# Shaping a minibinder for general stress protein 26

The starting design is a 63-residue minibinder with two helices, set against bacterial general stress protein 26.

Target sequence: MDQTTALRLSRELIAAVPAAYLTTINAGVDFPETRAMLNLRNPALYPGLAAVFAGFGDDLGTYFSTNTSSPKVGQVTADPRACVYYCQPSDWHGLTLQGRLELVEDPALKAALWQPGWEMYYPAGVGDPDYALLRFRPVRAKFYHQLSVCTMDLAEHSA

Starting binder: SEEERKERKREAGEEALKELQEELKEAKKKAKKKGNSKELKKKIKFLKLLLIPVRIFIANLDN

Modelled complex:
Amino acid sequence: MDQTTALRLSRELIAAVPAAYLTTINAGVDFPETRAMLNLRNPALYPGLAAVFAGFGDDLGTYFSTNTSSPKVGQVTADPRACVYYCQPSDWHGLTLQGRLELVEDPALKAALWQPGWEMYYPAGVGDPDYALLRFRPVRAKFYHQLSVCTMDLAEHSA
Amino acid sequence: SEEERKERKREAGEEALKELQEELKEAKKKAKKKGNSKELKKKIKFLKLLLIPVRIFIANLDN
């Protein structure tokens, strides 16, 4: 499977699934920790974000909304290395992305990623101190479909 | 306190989940009574999809 085909199938998989699975390093116990995250690249769930991701091209990076008060934000601050996994088990699709997380502090970017209805999650709105935004920047991907595997080194997206 | 704010968020998430589950239950009941139209199939599929973000939010309060 060539890299162009693997990148296309990777974007199709990401767009098709309702969750991303984020692994962070829990430095306090020196083990990785994984949980489900909102898949902001899913156009059925987040049609208002299409413009944000339209310019990403072959960059498979994403954002995650979360709670400042959650343990994962402290973990990212201590060690930014992360893995993001997307899968469709019924079709034997999987995509592992390796890279780094950073806490987004730019208020304009946090506002751009804000979705209607998130007042349920963050009652004070986009300015809620518990609203945290993480940026994931992958540097390597491994895609599998059926029994085929493709490993890809990814260009870093500096902006 | 932080624990009290977290508990209020959990309760809000659980209430939202209950409302979505009731909407889904009513849509399925209507499909059995009146036939499962194209519009009703889409609504049921979308309501099932919407449950996932709410469950993730609740779980992520401690994660």
């Amino acid at each position: 499977m060539d890299q162009t085909t693997a990148l296309r199938l990777s974007r199709e998989l990401i767009a098709a699934v309702p969750a991303a699975y984020l692994t962070t390093i829990n430095a306090g116990v020196d083990f990785p920790e994984t949980r489900a995250m909102l898949n902001l690249r899913n156009p059925a769930l987040y049609p208002g974000l299409a413009a944000v991701f339209a310019g990403f091209g072959d960059d498979l990076g994403t954002y995650f909304s979360t709670n400042t008060s959650s343990p994962k934000v402290g973990q990212v601050t201590a060690d930014p290395r992360a893995c993001v996994y997307y899968c469709q088990p019924s079709d034997w699709h999987g995509l592992t992305l390796q890279g780094r997380l950073e806490l987004v502090e730019d208020p304009a970017l946090k506002a751009a990623l804000w979705q209607p209805g998130w007042e349920m999650y963050y009652p004070a709105g986009v300015g809620d101190p518990d609203y945290a935004l993480l940026r994931f920047r992958p540097v390597r991907a491994k895609f599998y479909h059926q029994l085929s595997v493709c490993t890809m080194d990814l260009a870093e997206h500096s902006a | 306190s932080e624990e009290e704010r977290k508990e209020r968020k959990r309760e809000a998430g659980e209430e939202a989940l209950k409302e979505l589950q009731e909407e889904l239950k009513e849509a399925k009941k209507k499909a059995k009574k009146k036939g499962n139209s194209k519009e009703l199939k889409k609504k049921i599929k979308f309501l099932k999809l919407l449950l996932i973000p709410v469950r993730i939010f609740i779980a992520n309060l401690d994660n």

All structures here are computed, and every effect on binding is judged from those predictions, with nothing measured.

On the binder's first helix, Lys9 forms a salt bridge with target Asp130 and a hydrogen bond to the backbone of target Tyr121, while Ala16 rests against target Met120. The second helix is largely hydrophobic where it meets the target. Its Leu49 and Pro53 lie against target Leu45, Ile52 against Pro18, Ile56 across the strand from Ala36 to Leu38, and Phe57 against Tyr121. Near the binder's end, Asn60 hydrogen-bonds to the backbone of target Ala36, and Asn63 leans on target Arg35.

Each variant is built on the best design so far, called the parent, and compared with it.

## Along the second helix

The sequence containing Lys43→Arg is predicted to bind about as tightly as the parent. Neither side chain makes steady contact with the target from this spot on the second helix, so trading one positive charge for another probably goes unnoticed. The starting design remains the parent.

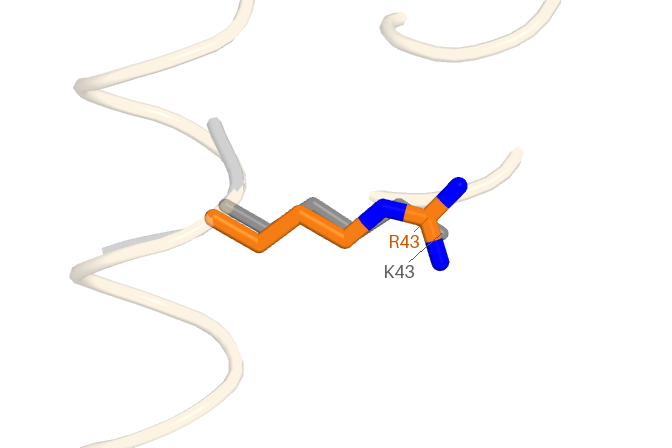
Lys43→Arg, with the old side chain in gray and the new in orange; target residues, blue in these close-ups, are too distant to appear here. In every panel, a dashed line is a polar contact in that particular model; a bond that most other predictions lack is treated as absent in the text.

With Leu50→Met and Phe57→Leu together, predicted binding matches the parent's. Position 50 only grazes target Leu45 with either residue. Leu57 keeps the contact with target Tyr121 and adds Leu38, while binder Lys9 and Ala12 settle against target Tyr121 and Met120. However, binder Asn60 loses its hydrogen bond to target Ala36. Gains and losses may cancel, and neither change is kept.

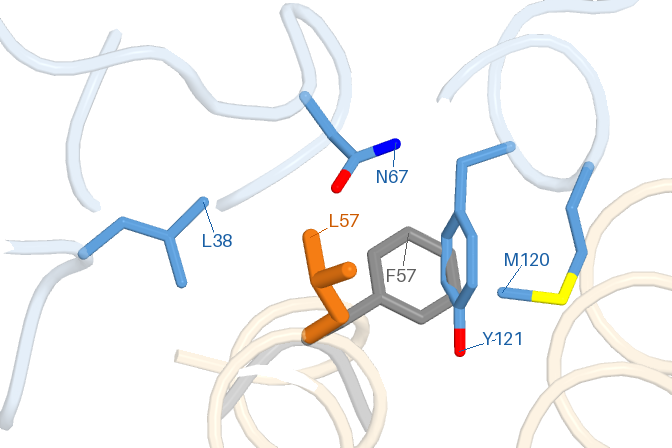
Phe57→Leu with target Leu38, Asn67, Met120 and Tyr121.

The variant with Lys6→Arg and Phe57→Met is a stronger predicted binder than the parent. Arg6, on the first helix, brushes target Ser69, where lysine had no steady contact. Met57 reaches target Leu38 and Trp118 as well as Tyr121, perhaps because a flexible, nonpolar chain fits among them better than a rigid ring.

Binder Lys9 and Ala12 again close up against the target, and this time Asn60 keeps its bond to target Ala36 and adds a backbone hydrogen bond to target Lys72. The credit belongs to the pair, which makes the new parent.

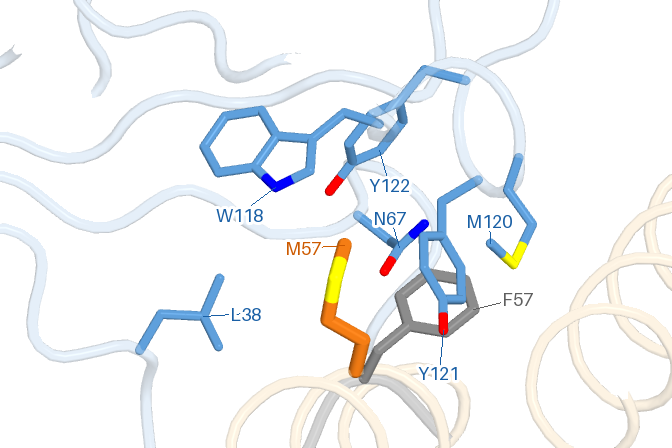
Phe57→Met with target Leu38, Asn67, Trp118, Met120, Tyr121 and Tyr122.

Leu49→Gln is predicted to loosen binding. Leucine sits against target Leu45, whereas glutamine hardly reaches it. A polar amide is likely a poor substitute where two leucines can shield each other from water, and Leu49 stays.

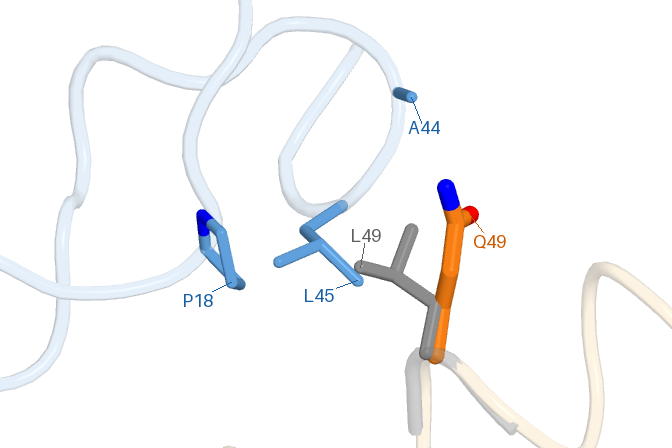
Leu49→Gln with target Pro18, Ala44 and Leu45.

Met57→Gln also underperforms the parent in the prediction. Glutamine holds on to target Tyr121 but lets go of Leu38 and Trp118, and binder Glu2 loses its contact with target Ser69. Since glutamine and methionine are similar in length, the result suggests that this site wants a nonpolar side chain. Met57 is retained.

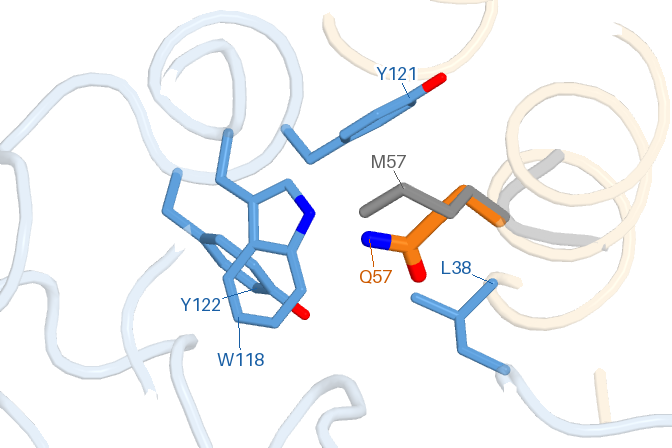
Met57→Gln with target Leu38, Trp118, Tyr121 and Tyr122.

Combining Ile56→Val with Asp62→Pro gives a weaker predicted binder. Valine covers the same target strand as isoleucine, and position 62, in the binder's tail, still just skims target Pro71. The losses appear nearby, as binder Met57 parts from target Trp118 and Asn60 gives up its bond to target Lys72. Proline could be constraining the tail, or valine could shift the helix, but this variant cannot separate the two. Both are dropped.

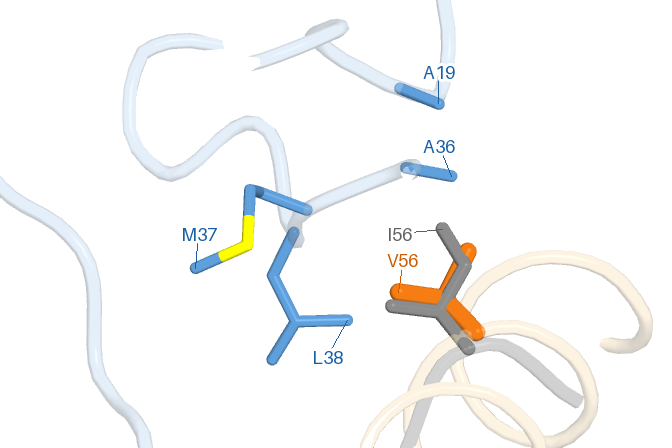
Ile56→Val with target Ala19, Ala36, Met37 and Leu38.

The sequence containing Pro53→Ala is expected to bind much as the parent does. Alanine trades proline's contact with target Leu45 for glancing ones with Leu38 and Tyr46, and binder Ile56 picks up target Ala19. Although alanine usually suits a helix better, the rearrangement seems to be an even exchange, so Pro53 stays.

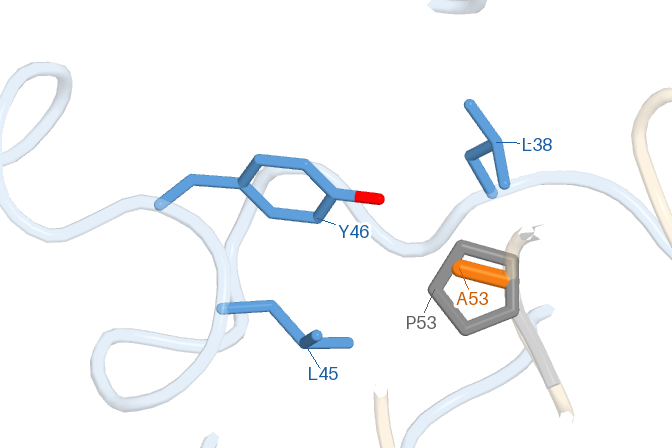
Pro53→Ala with target Leu38, Leu45 and Tyr46.

Ile58→Leu falls short of the parent in modelled binding. Isoleucine touches target Tyr121 only lightly, and leucine has no steady contact at all. Contacts also vanish between binder Glu2 and target Ser69, Ala12 and target Met120, and Met57 and target Trp118. Such scattered losses suggest that the shape of Ile58 helps position both helices, and it is kept.

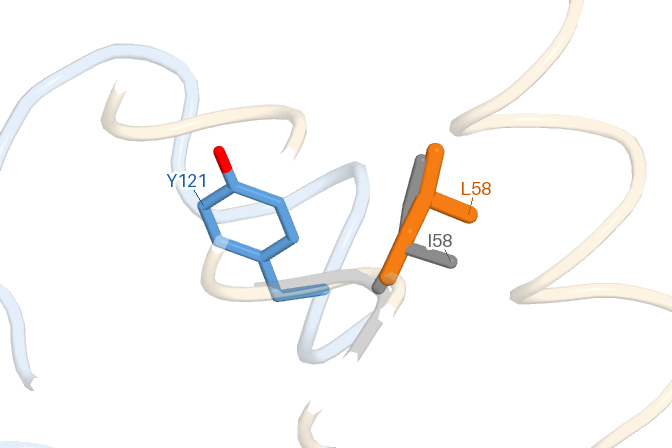
Ile58→Leu with target Tyr121.

## The binder's two ends

The Asp62→Ala variant, set against the parent, is an equivalent binder in the prediction. Either residue only grazes target Pro71, so the negative charge here appears to contribute little. The parent is unchanged.

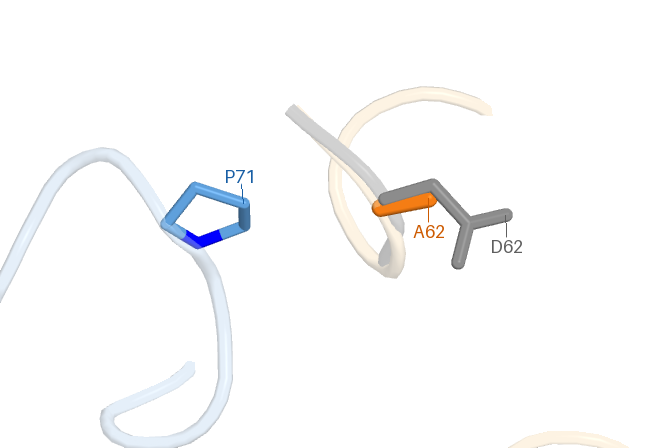
Asp62→Ala with target Pro71.

The sequence containing Arg5→Met and Leu61→Ile is predicted to bind more tightly. Arg5 had no steady target contact, but Met5 lies against target Asp130, the salt-bridge partner of binder Lys9. At the end of the second helix, Ile61 makes the same light contacts with target Asn67 and Ser70 that leucine did, and binder Asn60 loses its bond to target Lys72.

The added contact at position 5 is a plausible source of the gain, though neither change is tested alone. Both pass into the new parent.

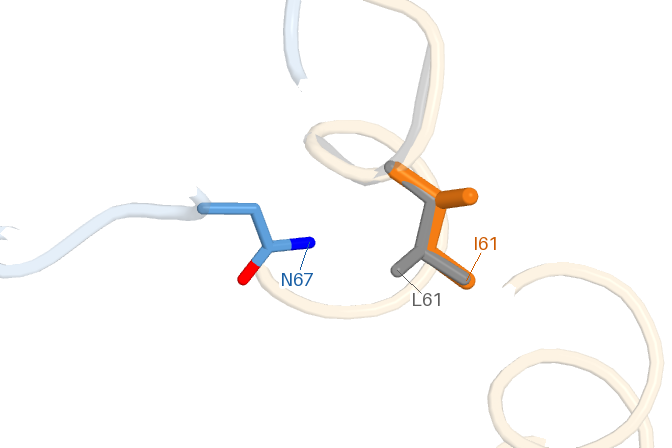
Leu61→Ile with target Asn67.

## Facing the target's strand and Leu45 loop

Together, Phe46→Trp and Ile56→Ser underperform the parent by a wide predicted margin. Trp46 leans on target Leu45, where phenylalanine only brushed Ala44, and binder Pro53 loses its own contact with Leu45. Ser56 hydrogen-bonds to the backbone of target Ala36 but gives up isoleucine's coverage of Ala36 through Leu38. Serine may be too small to cover the strand, tryptophan may crowd the loop, or both. Neither is carried forward.

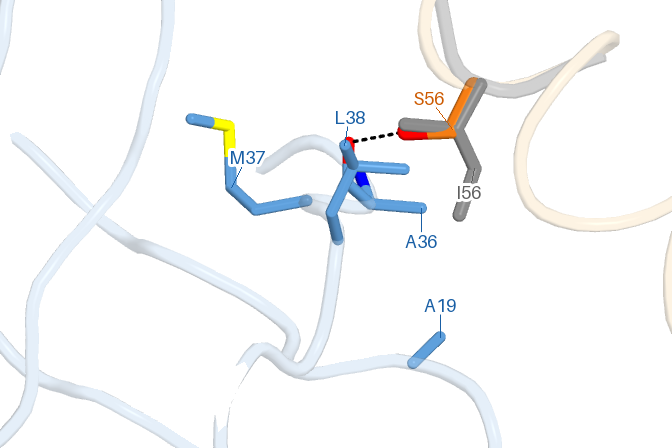
Ile56→Ser with target Ala19, Ala36, Met37 and Leu38.

The Leu50→Lys variant is computed to be on a par with the parent. Like leucine and methionine, lysine makes only marginal contact with target Leu45. Position 50 probably lies far enough out to leave a charge in water, in contrast to its more demanding neighbor Leu49. The parent keeps Leu50.

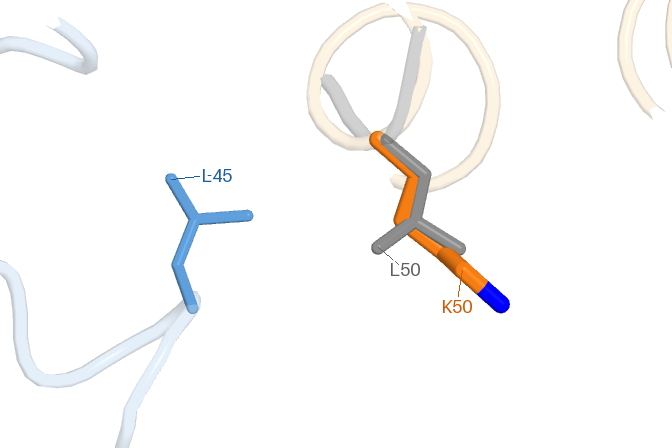
Leu50→Lys with target Leu45.

With Glu2→Gln and Ile56→Thr, predicted binding is about unchanged. Gln2 has a lighter contact with target Ser69 than glutamate did, while Thr56 still spans target Ala36, Met37 and Leu38. Threonine branches close to the backbone, as isoleucine does, which may preserve the fit despite its hydroxyl group. Valine shares that shape, casting some suspicion on Pro62 in the earlier pairing. The parent stays as it is.

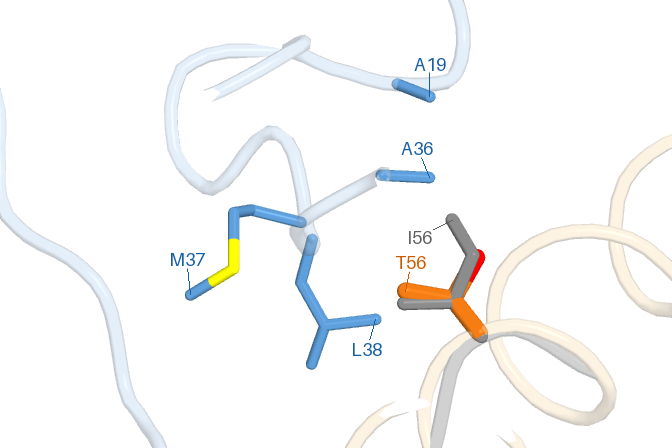
Ile56→Thr with target Ala19, Ala36, Met37 and Leu38.

## Around target Met120 and Tyr121

Arg6→Leu with Gly13→Arg underperforms the parent in the prediction. Position 6 still brushes target Ser69. In the first helix, Gly13 hardly touched target Tyr121, whereas Arg13 lies against it and hydrogen-bonds to both its backbone and target Asn67. Binder Asn63 also gains a backbone hydrogen bond to target Ser70.

Meanwhile, binder Lys9 loses its own bond to the Tyr121 backbone, and Glu2 and Met5 come away from target Ser69 and Asp130. The new bonds may come at the cost of unseating the start of the helix. Both changes are discarded.

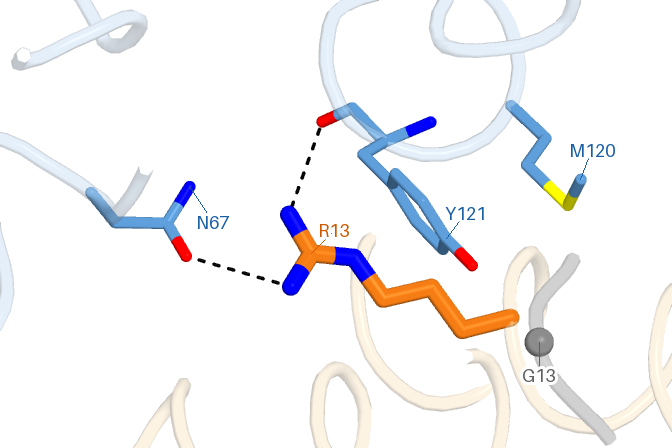
Gly13→Arg with target Asn67, Met120 and Tyr121.

The variant with Glu2→Gln and Met57→Tyr is a far weaker predicted binder. Gln2 again only skims target Ser69. Tyr57 contacts target Tyr121 and hydrogen-bonds to its backbone, but abandons Leu38 and Trp118. Binder Lys9 shifts its packing from target Tyr121 to Asp130, and Ala12 leaves target Met120.

Because Gln2 was tolerated in another pairing, tyrosine is the likelier cause, its rigid ring and polar tip perhaps fitting poorly between the helices and the target. Neither change is kept.

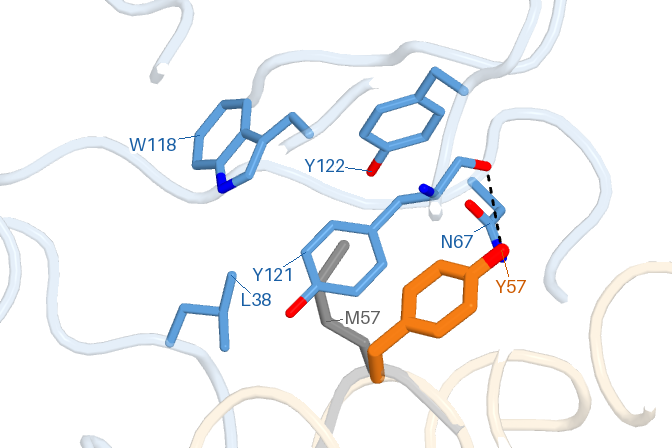
Met57→Tyr with target Leu38, Asn67, Trp118, Tyr121 and Tyr122.

The sequence containing Ala16→Phe and Ile52→Ser is predicted to bind much more loosely. The two positions still meet target Met120 and Pro18, respectively. Binder Ala12 loses Met120, while Asn60 regains its bond to target Lys72. These contacts do little to explain so large a drop. Serine offers Pro18 much less nonpolar surface, but phenylalanine could also be responsible, and both are set aside.

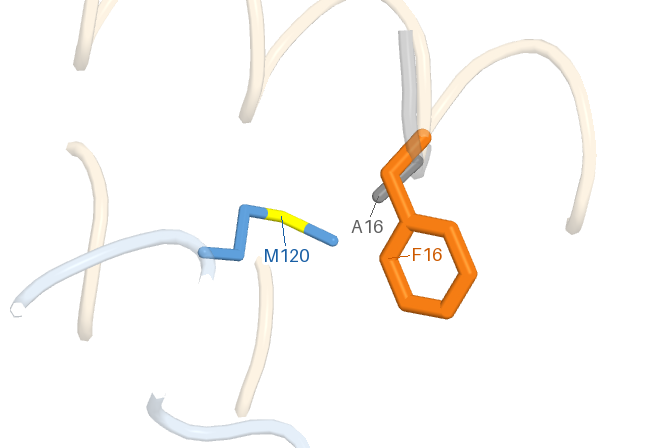
Ala16→Phe with target Met120.

Ala16→Ile with Ile61→Leu ranks below the parent in predicted binding. Ile16 rests on target Met120 as alanine did, and the restored Leu61 keeps the faint contacts with target Asn67 and Ser70. Binder Asn60 and Asn63 both gain backbone hydrogen bonds to target Lys72, but Met5 leaves target Asp130. That loss may outweigh the bonds near the tail, though it cannot be pinned on either change. The parent stands.

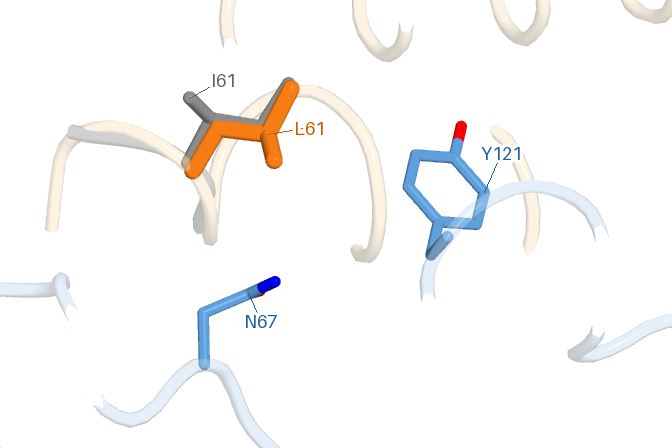
Ile61→Leu with target Asn67 and Tyr121.

The Ala16→His variant, set against the parent, is a stronger predicted binder. Histidine keeps the contact with target Met120. Binder Lys9 moves its hydrogen bond from the target's Tyr121 backbone to Asn67, and Met57 loses touch with target Trp118.

This change comes alone, so the gain is its own, although the contacts give no clear reason. Histidine's ring may offer Met120 more surface than alanine while remaining comfortable in water. His16 joins the parent.

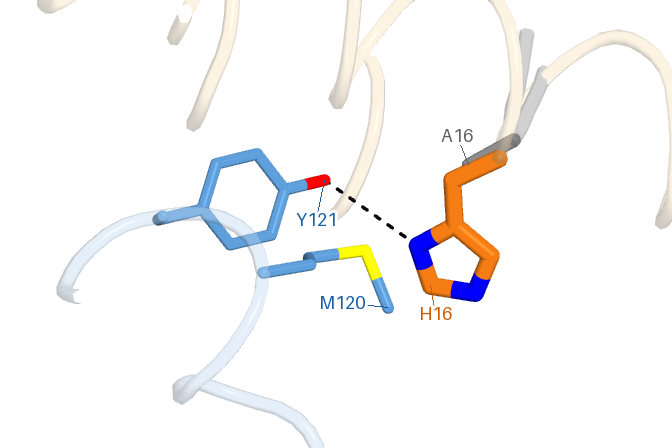
Ala16→His with target Met120 and Tyr121.

Leu49→Gln and Met57→Gln together are predicted to loosen binding. Gln49 again nearly loses target Leu45, whereas Gln57 this time keeps both of methionine's partners, target Leu38 and Tyr121. Each change was unfavorable alone in an earlier parent, which fits the idea that these sites need nonpolar chemistry as well as contact. Neither is adopted.

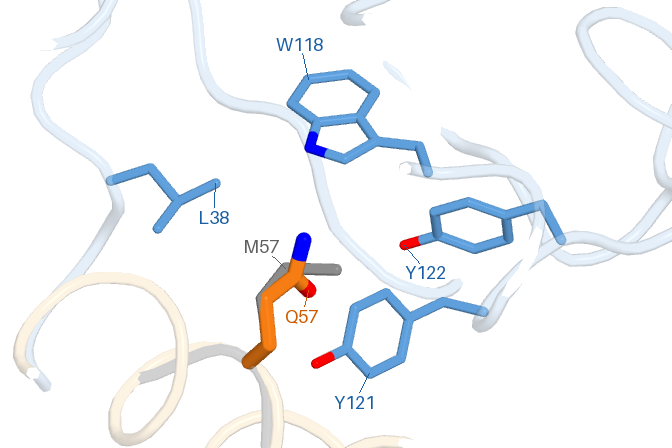
Met57→Gln with target Leu38, Trp118, Tyr121 and Tyr122.

## The whole interface

The best design carries Arg5→Met, Lys6→Arg, Ala16→His, Phe57→Met and Leu61→Ile. It is predicted to bind far better than the starting design, with a confidently modelled interface.

Final binder: SEEEMRERKREAGEEHLKELQEELKEAKKKAKKKGNSKELKKKIKFLKLLLIPVRIMIANIDN

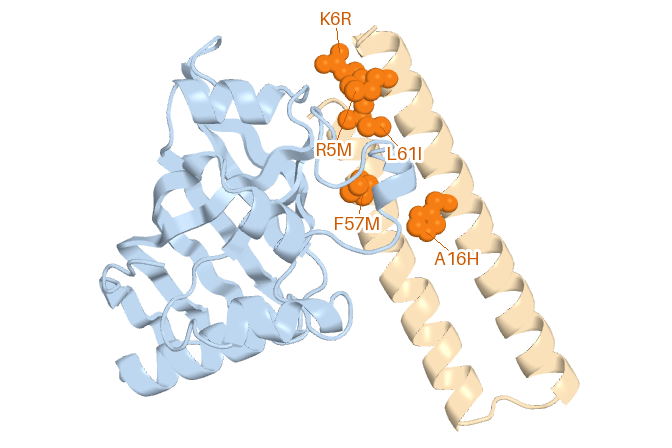
The final complex, with the target in pale blue, the binder in pale orange and the side chains that differ from the start as orange spheres.

On the second helix, the predictions favor nonpolar side chains at key sites: Leu49 against target Leu45, and flexible Met57 against target Leu38 and Tyr121. Position 56 covers the target's Ala36 to Leu38 strand with isoleucine, and threonine appears acceptable. Ile58 is preferred to leucine despite its slight contact. Ile52 on target Pro18 and Asn60, bonded to the target's Ala36 backbone, complete this face, though neither is tested alone.

On the first helix, the favored design has Lys9, never varied, pairing with target Asp130, bonding to Asn67 and lying against Tyr121. Around it, Met5 meets target Asp130, Arg6 bonds to the backbone of target Ser69, and Arg8 rests on target Pro123. Histidine is the best-supported choice at position 16, facing target Met120. Binder positions 43, 50, 53 and 62 each accept a substitution with little predicted effect.

The predictions argue against glutamine at binder positions 49 and 57 and, less directly, against tyrosine at 57, serine at 52 or 56, arginine at 13 and proline at 62. Several variants gain hydrogen bonds yet lose predicted affinity, so a new bond is best pursued where it leaves the existing packing of both helices intact.